Nanobody substitutions against a DUF4339 domain-containing protein

The target was a DUF4339 domain-containing protein from Erysipelotrichaceae.

Target sequence: MDAGSEKIWYYMKNDGSRDKYGPYSDKELSNLISKGILDGNDWIWMPDLSQWMKIGNTIYSFYLTESSEFENDFNI

Starting nanobody, numbered sequentially along the chain: QVQLQESGGGLVQPGGSLRLSCAASGSTRTPSIMGWYRQDPGKGRELVALISKDGMTKYAGSVKGRFTISRDNAKNTVYLEMSSLKPEDTAVYYCNAIRLLSSTRVRHFWGQGTQVTVSS

Predicted structure:
């Protein structure tokens, strides 16, 4: 089975609930992020990891929305 | 602003190896992700490899097992070790850095590209 299609990922929202959701594949997780359901403060984990990781610190931050130069200037 | 400078491209025979480097400058913040993309003539830019600040990696299927991405966070430099090169790997290779702006927003920075040519 293609390793990218395996459902190995779990997430927790950064909202104090500590509810654990999963398992999800790489593609499913990526879609949750690109749709804005998850963001960089939310946590993900898979069995090979020793701890939960913030999405913003992982390669999955790639799927967050790319800001235009406009938005960056405004938020300074 | 982050400025990216690639090096290490060139001409190589099939089966050969190259090591690309890309140094990021112009900011004291370490990019959250660095990576490599490539572009064939007449095609769109495709992902080759990504590496997060913490060392998590992702590879395109076509390069998995042949290419290795690594980074030196102290130097803000990313490397791509390319081995078993094929004519299909011929492309302009672009360095990419991603800065996390907020929990929902990122910004991409791109280098000028370095040519890799694998010719028989």
């Amino acid at each position: 089975m293609d390793a990218g299609s395996e459902k190995i990922w779990y997430y927790m929202k950064n909202d104090g609930s500590r509810d654990k959701y999963g398992p999800y594949s790489d593609k499913e997780l990526s879609n949750l992020i690109s749709k804005g359901i998850l963001d960089g403060n939310d946590w993900i984990w898979m069995p090979d990891l020793s701890q939960w990781m913030k999405i913003g610190n992982t390669i999955y931050s790639f799927y967050l929305t790319e800001s235009s130069e406009f938005e960056n200037d405004f938020n300074i | 602003q982050v400025q990216l400078q690639e090096s290490g491209g060139g001409l190589v025979q099939p089966g050969g190896s190259l090591r690309l480097s890309c140094a990021a400058s112009g900011s004291t913040r370490t990019p959250s992700i660095m990576g490599w993309y490539r572009q064939d003539p007449g095609k769109g830019r495709e992902l080759v490899a990504l590496i997060s600040k913490d060392g998590m990696t992702k590879y395109a299927g076509s390069v998995k097992g042949r290419f290795t991405i690594s980074r030196d966070n102290a130097k803000n430099t990313v490397y791509l070790e390319m081995s078993s090169l094929k004519p299909e790997d011929t492309a302009v290779y672009y360095c990419n850095a991603i800065r996390l702006l907020s929990s929902t927003r990122v910004r991409h920075f791109w280098g000028q590209g370095t040519q890799v040519t694998v010719s028989s």

All structures and binding effects described here were computed, and none was checked by experiment.

Step 1. Consider Ser52Gly, which lowered predicted affinity relative to the starting design. In the binder's CDR2, Ser52 had rested against target Thr58 and Ile59, and the variant could not be placed reliably on the target. Glycine removes the side chain and frees the backbone, which may have loosened the loop in this setting. The starting design remained the parent.

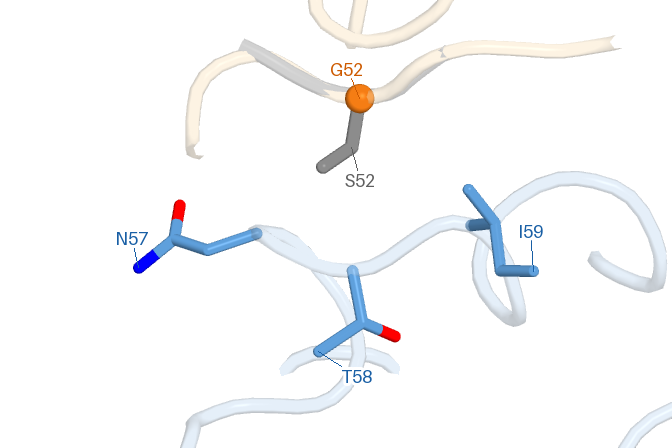
Ser52Gly laid onto the parent's pose near target Asn57, Thr58 and Ile59, with the old side chain gray, the new residue orange and target residues blue. Dashes in these pictures mark polar contacts in a single prediction; some don't hold up in repeat predictions, and the text doesn't count them.

Step 2. Thr57Arg/Leu100Ala moved predicted binding downward. Binder Thr57 in CDR2 had no consistent contact, whereas Leu100 in CDR3 had lain against target Gly56. A glycine leaves room for a large neighboring side chain, and alanine may have been too short to fill it. However, the variant's pose was uncertain and the arginine could also have contributed. The parent was kept.

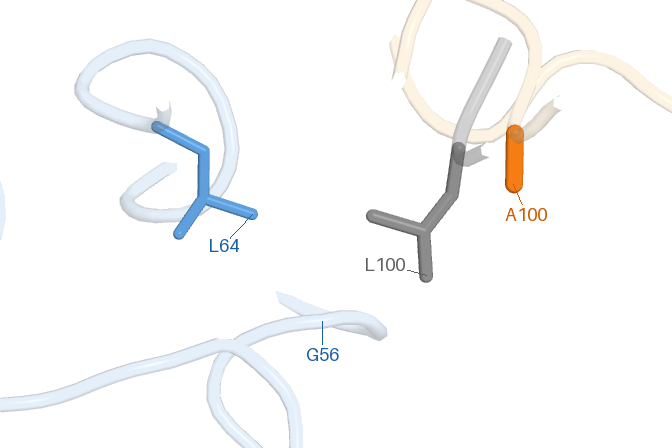
Leu100Ala overlaid on the parent's pose, with target Gly56 and Leu64.

Step 3. Under Val106Arg, modeled binding was better. In CDR3, Val106 had packed against target Leu64 and Glu66 while its backbone hydrogen-bonded to those of Thr65 and Ser67. Arginine kept all this and added packing on Phe62, hydrogen bonds to the backbone of Phe62 and Leu64, and a salt bridge to Glu66. A long, positive side chain seemed well suited to these backbone oxygens and the nearby acid. Binder Ser32 also gained a hydrogen bond to the target Gly56 backbone and Leu100 reached target Leu64, though His108 drew back from Glu66. This variant became the parent.

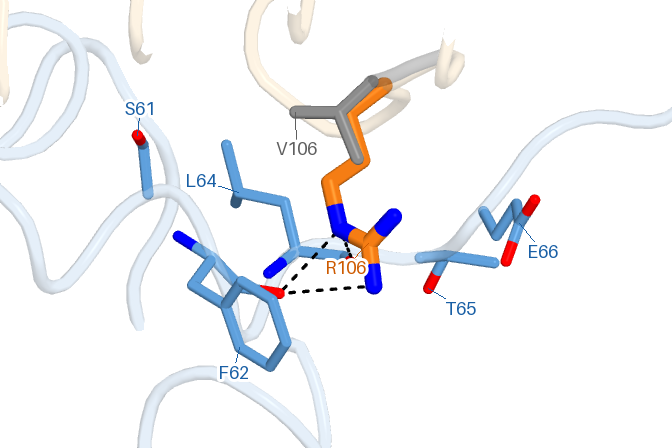
Val106Arg beside target Phe62, Leu64, Thr65 and Glu66.

Step 4. The Ser52Gly/Ser103Ile variant was predicted to bind worse and was set aside. Binder Ser52 had by now added a hydrogen bond to the target Asn57 backbone. Ser103 in CDR3 had sat against target Asp39 and Asn41, with a main-chain hydrogen bond to Gly40. Branched, nonpolar isoleucine may have fitted that polar loop badly, but no dependable pose emerged and the two effects could not be separated.

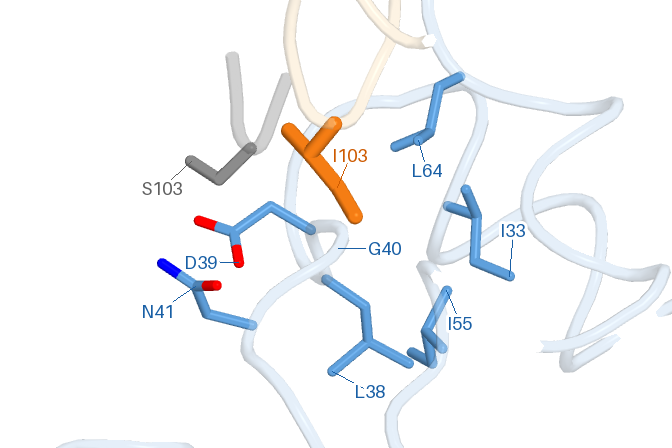
Ser103Ile superimposed on the parent's pose, near target Asp39, Gly40 and Asn41.

Step 5. Relative to the parent, Met56Glu/Arg105Ser/Arg106Val was predicted to bind far worse. Binder Met56 in CDR2 had nestled among target Met53, Thr58, Ile59 and Tyr60, a largely nonpolar patch where a carboxylate would be costly. Arg105 and Arg106 in CDR3 had formed salt bridges with target Glu71 and Glu66, respectively. The variant, which had no well-defined pose, thus shifted the binder's charge toward negative against an acidic partner. It was dropped.

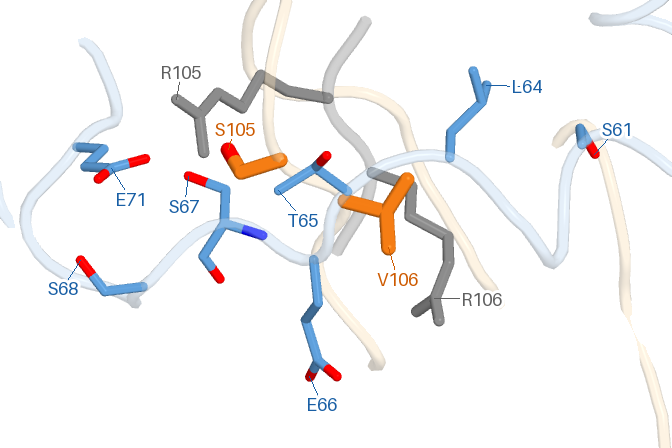
Arg106Val and Arg105Ser laid onto the parent's pose, along target Leu64 to Glu71.

Step 6. According to the model, Asp54Leu/His108Trp greatly diminished binding. Binder Asp54 in CDR2 had touched target Met53 and Asn57 and shared a backbone hydrogen bond with Asn57, while His108 in CDR3 had only grazed target Phe62 and Glu66. Leucine might have disturbed the CDR2 turn, or tryptophan might have crowded CDR3. With no reliable placement to decide between them, the cause stayed open, and the parent stood.

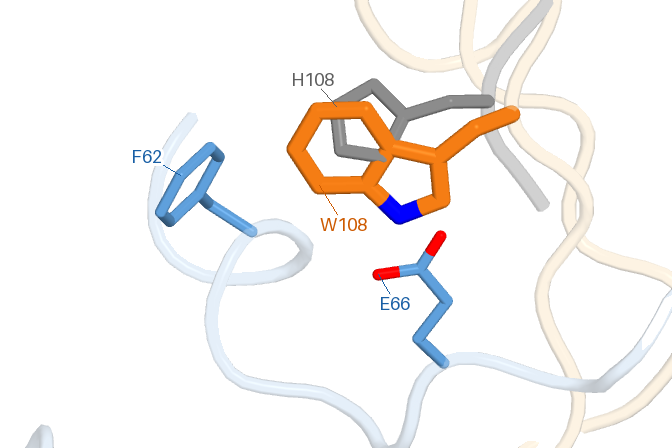
His108Trp overlaid on the parent's pose, with target Phe62 and Glu66.

Step 7. With Leu100Ala/Leu101Glu, predicted affinity was lowered. In CDR3, binder Leu100 had covered target Gly56 and Leu64, and Leu101 had just brushed target Ser67. The variant's pose was unresolved. Shortening Leu100 plausibly gave up nonpolar packing, as in step 2, and the new glutamate may have been repelled by the target's nearby acids. Neither substitution was kept.

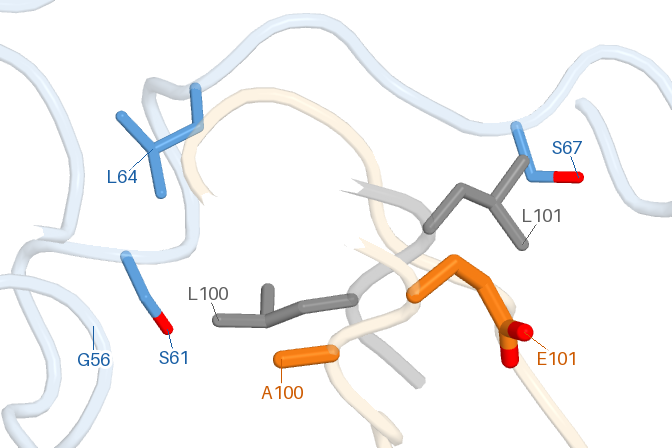
Leu100Ala and Leu101Glu with target Gly56, Ser61, Leu64 and Ser67.

Step 8. For Ser32Tyr/Asp54Tyr, computed binding went sharply downward. Binder Ser32 in CDR1 had hydrogen-bonded to target Ser61 and the Gly56 backbone, and Asp54 had lain beside target Asn57. Both small polar residues sat close to the target's main chain, where aromatic rings may have lacked room. The model found no convincing arrangement for the pair, and the parent was retained.

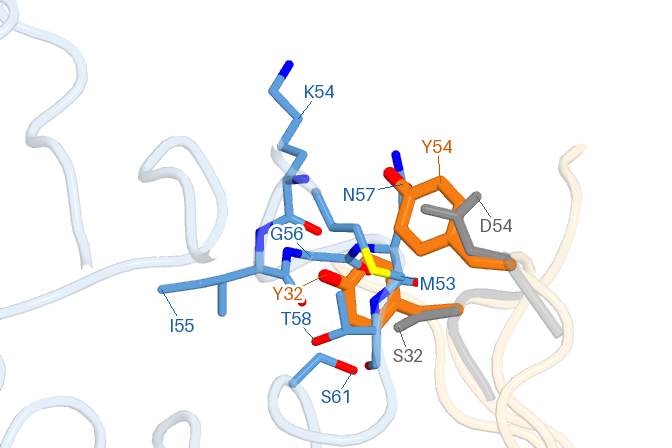
Ser32Tyr and Asp54Tyr superimposed on the parent's pose, near target Met53, Gly56, Asn57 and Ser61.

Step 9. Under Asp54Asn/Arg107Ser, predicted binding was far worse. Asparagine nearly preserved the shape of binder Asp54, next to target Asn57, but removed its charge. Arg107 in CDR3 had lain against target Glu69 and Asn72, so serine gave up both reach and positive charge beside an acidic loop. Either change could have been responsible, and the variant, lacking a trustworthy pose, was discarded.

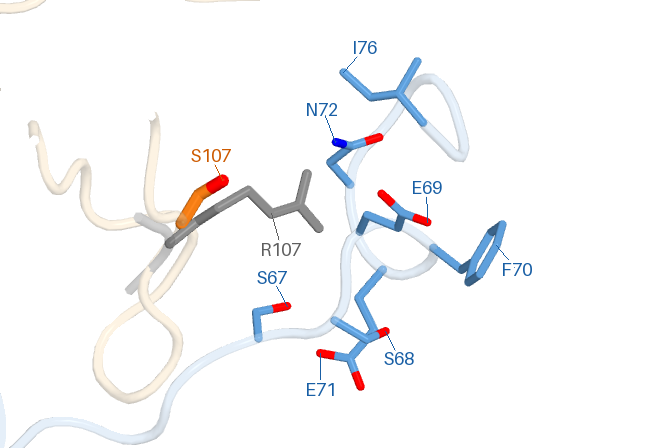
Arg107Ser laid onto the parent's pose, near target Glu69, Glu71 and Asn72.

Step 10. The Leu50Met/Thr57Val/His108Lys variant bound better in the model. In CDR2, Met50 kept the leucine's contact with target Ile59 but not with Phe62, and Val57 came lightly against Ile59 where threonine had made no lasting contact. In CDR3, Lys108 hydrogen-bonded through its backbone to target Glu66, which histidine had only skimmed. Binder Leu101 settled against target Ser67, while Leu100 lost Leu64 and Arg106 stopped packing on Phe62. Extra positive charge may have helped, but these mixed changes singled out no cause. All three substitutions were carried forward.

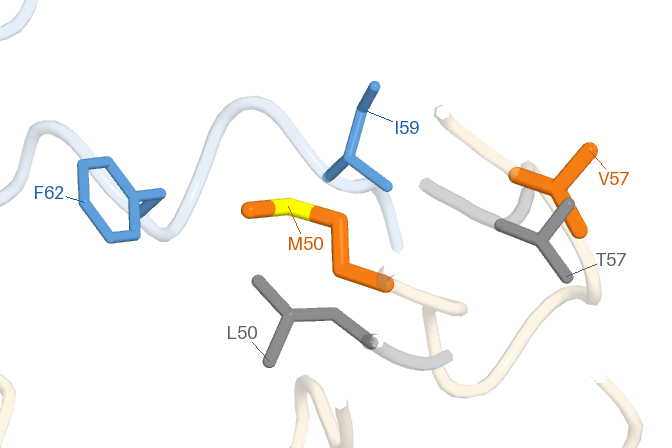
Leu50Met and Thr57Val with target Ile59 and Phe62.

Step 11. Compared with this new parent, Ser32Thr/Arg106Tyr was expected to bind much more weakly. Threonine kept the hydroxyl that binder Ser32 had offered target Ser61, but added a methyl group. Tyrosine could not supply Arg106's salt bridge to target Glu66 and was unlikely to reproduce its hydrogen bonds to the Phe62 and Leu64 backbone. That looked the larger disruption, although the uncertain pose could not confirm it. The parent was unchanged.

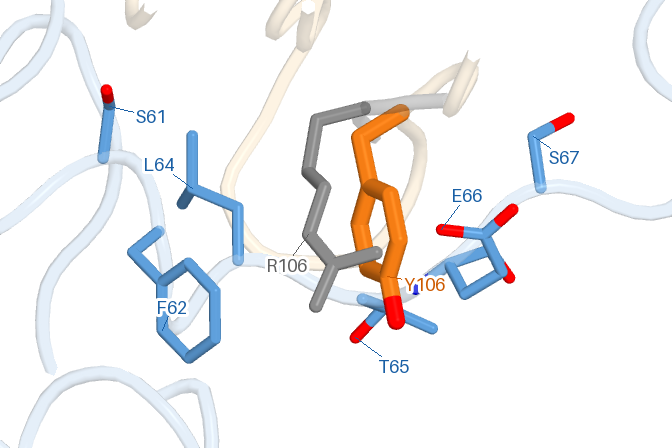
Arg106Tyr overlaid on the parent's pose, with target Phe62, Leu64, Thr65 and Glu66.

Step 12. From what the model showed, Arg106Val alone greatly diminished binding. This reversal of step 3 removed the side chain that had reached target Glu66 and the Phe62 and Leu64 backbone, and the binder no longer adopted a clear pose. It supported the inference that position 106 needed length and positive charge, and it may explain part of the loss in step 5. Arg106 stayed.

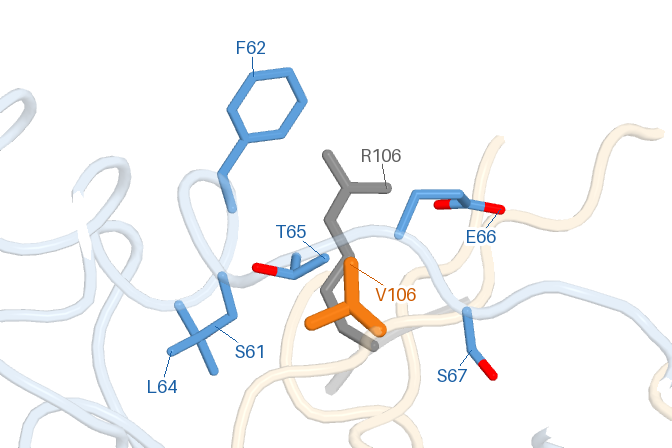
Arg106Val superimposed on the parent's pose, with target Phe62, Leu64, Thr65 and Glu66.

Step 13. Consider Ser32Asp/Arg105Ser/Lys108Asn, which lowered predicted affinity steeply. Binder Ser32 had bonded to target Ser61, Arg105 had rested on Thr65 and Ser67 while pairing with Glu71, and the Lys108 backbone had bonded to Glu66. Adding an acid while removing two bases probably worked against the target's negative charge, though the variant could not be positioned well enough to tell. It was not pursued.

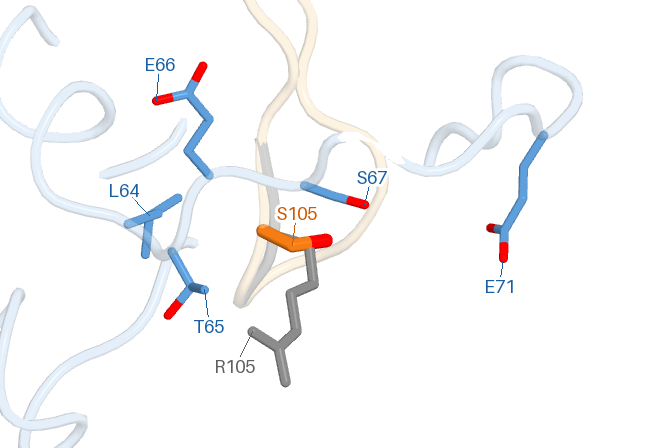
Arg105Ser near target Thr65, Ser67 and Glu71.

Step 14. Ile51Val/Ser52Gly sent predicted binding upward. In CDR2, Val51 came just within reach of target Ile59, which isoleucine had not steadily touched. Gly52 gave up serine's hydrogen bond to the Asn57 backbone and only skimmed Asn57, Thr58 and Ile59. Elsewhere, binder Met56 gained target Trp9 and Leu100 regained Leu64, so the smaller residues may have let the loops reseat. Because Ser52Gly had fared worse in steps 1 and 4, its effect apparently depended on Val51 or on the other changes accumulated since. This pair entered the parent.

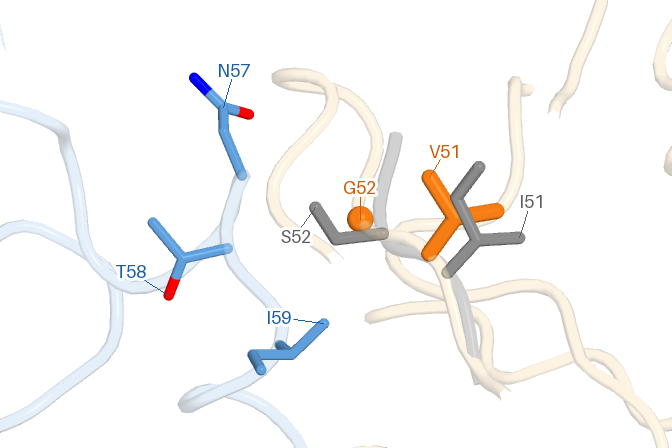
Ser52Gly and Ile51Val with target Asn57, Thr58 and Ile59.

Step 15. Under Met50Leu/Met56Asn, modeled binding was far worse. Binder Met50 had been packing against target Ile59 and Phe62, and Met56 against Trp9, Thr58, Ile59 and Tyr60. Leucine stayed nonpolar, whereas asparagine brought a short polar group to a mostly hydrophobic surface, making it the likelier cause. No firm pose was obtained, and both methionines were kept.

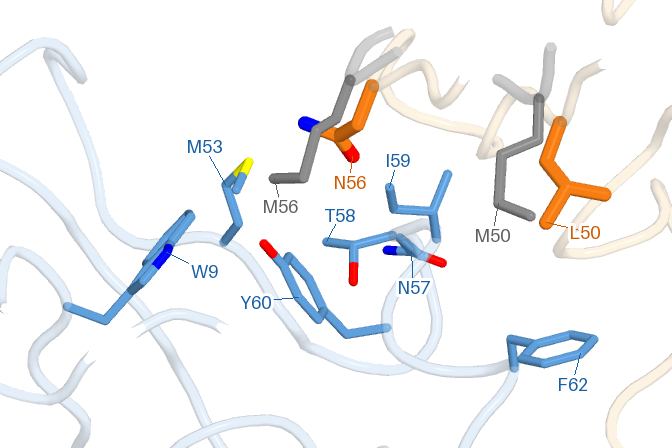
Met56Asn and Met50Leu with target Trp9, Thr58, Ile59, Tyr60 and Phe62.

Step 16. The Met50Leu/Arg99Leu variant was predicted to bind about equally. Leu50 only grazed target Ile59, where methionine had engaged both Ile59 and Phe62, and binder Met56 lost target Trp9. Position 99 in CDR3 made no regular contact as either arginine or leucine. The apparent tolerance of Leu50 pointed further toward Met56Asn as the problem in step 15. The parent remained in place.

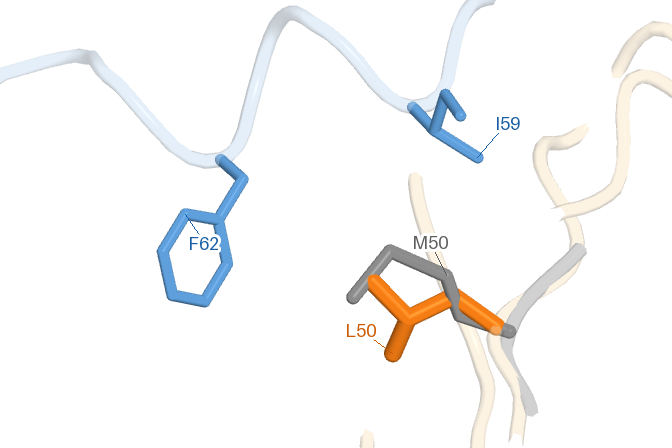
Met50Leu beside target Ile59 and Phe62.

Step 17. Relative to the parent, Leu100Ser was predicted to bind far worse. Binder Leu100 had packed on target Gly56 and Leu64, which serine scarcely reached. Binder Ser32 also lost its hydrogen bond to the Gly56 backbone, and a new contact between Lys108 and target Phe62 evidently did not compensate. Together with the alanine variants, this single substitution suggested a need for nonpolar bulk here. Leucine was retained.

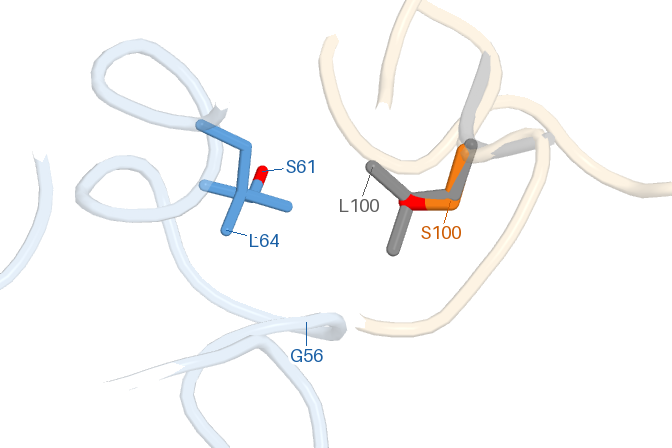
Leu100Ser with target Gly56, Ser61 and Leu64.

Step 18. In the model, Arg99Ile/Arg106Lys enhanced binding. Binder Ile99 packed against target Ile76, a nonpolar contact that arginine had not made. Lys106 kept the main-chain pairing with target Thr65 and Ser67 and the hydrogen bond to the Phe62 backbone, and packed along Phe62, Leu64, Thr65 and Glu66. It gave up arginine's hydrogen bond to Leu64 and salt bridge to Glu66, but binder Lys108 took over that salt bridge in place of its own backbone bond. Binder Met56 lost Trp9, and Thr104 lost its backbone bond to Thr65. The gain could not be assigned to either substitution, and both were kept.

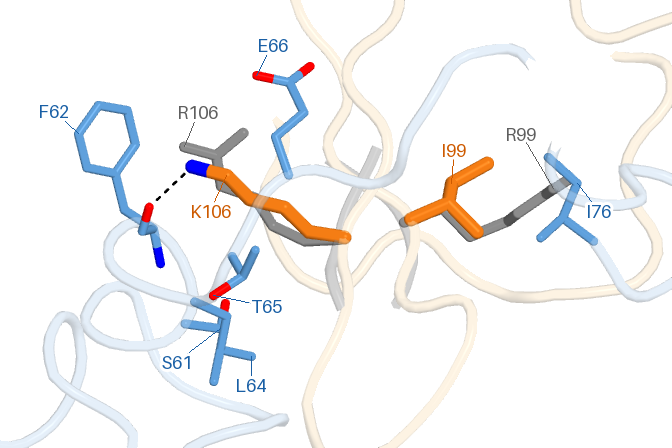
Arg106Lys and Arg99Ile with target Phe62, Leu64, Glu66 and Ile76.

The step 18 variant was the best design, with a confidently modeled interface and far better predicted binding than the start. It carried Leu50Met/Ile51Val/Ser52Gly/Thr57Val/Arg99Ile/Val106Lys/His108Lys.

Final sequence: QVQLQESGGGLVQPGGSLRLSCAASGSTRTPSIMGWYRQDPGKGRELVAMVGKDGMVKYAGSVKGRFTISRDNAKNTVYLEMSSLKPEDTAVYYCNAIILLSSTRKRKFWGQGTQVTVSS

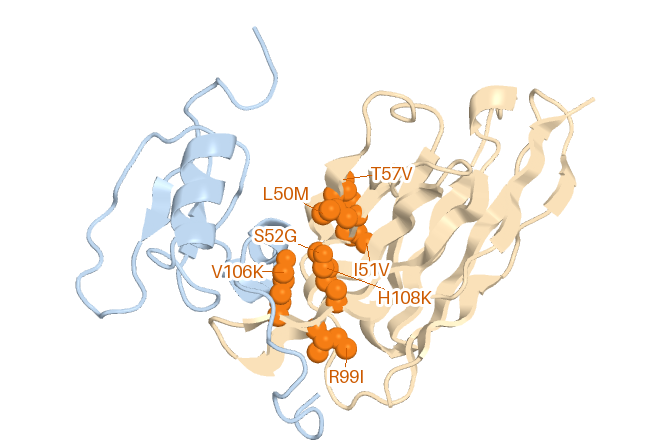
The whole final complex, with the target pale blue, the binder pale orange and side chains that differ from the start as orange spheres.

Against this target, the predictions favored positive charge in CDR3 facing the acidic loop. The clearest case was binder position 106, which did best as a long, basic arginine or lysine that reached the target Phe62 backbone while its own main chain paired with Thr65 and Ser67. In the final model, binder Arg105 and Lys108 flanked it with salt bridges to target Glu71 and Glu66.

The predictions also favored nonpolar cover over the target's helical surface. Binder Leu100 lay on Gly56 and Leu64, Met56 on Thr58, Ile59 and Tyr60, and Ile33, Met50 and Ile98 around Phe62. Ile99 helped cover target Ile76 as well. Small polar residues remained at binder positions 32, 54 and 103, though these were only ever changed alongside others, and Gly52 was favored only together with Val51 in a later parent.

The models argued most directly against shortening binder position 106 to valine or position 100 to serine. Less directly, they argued against polar residues at 56, bulky ones at 32, 54 or 103, and removing bases or adding acids near the target's glutamates.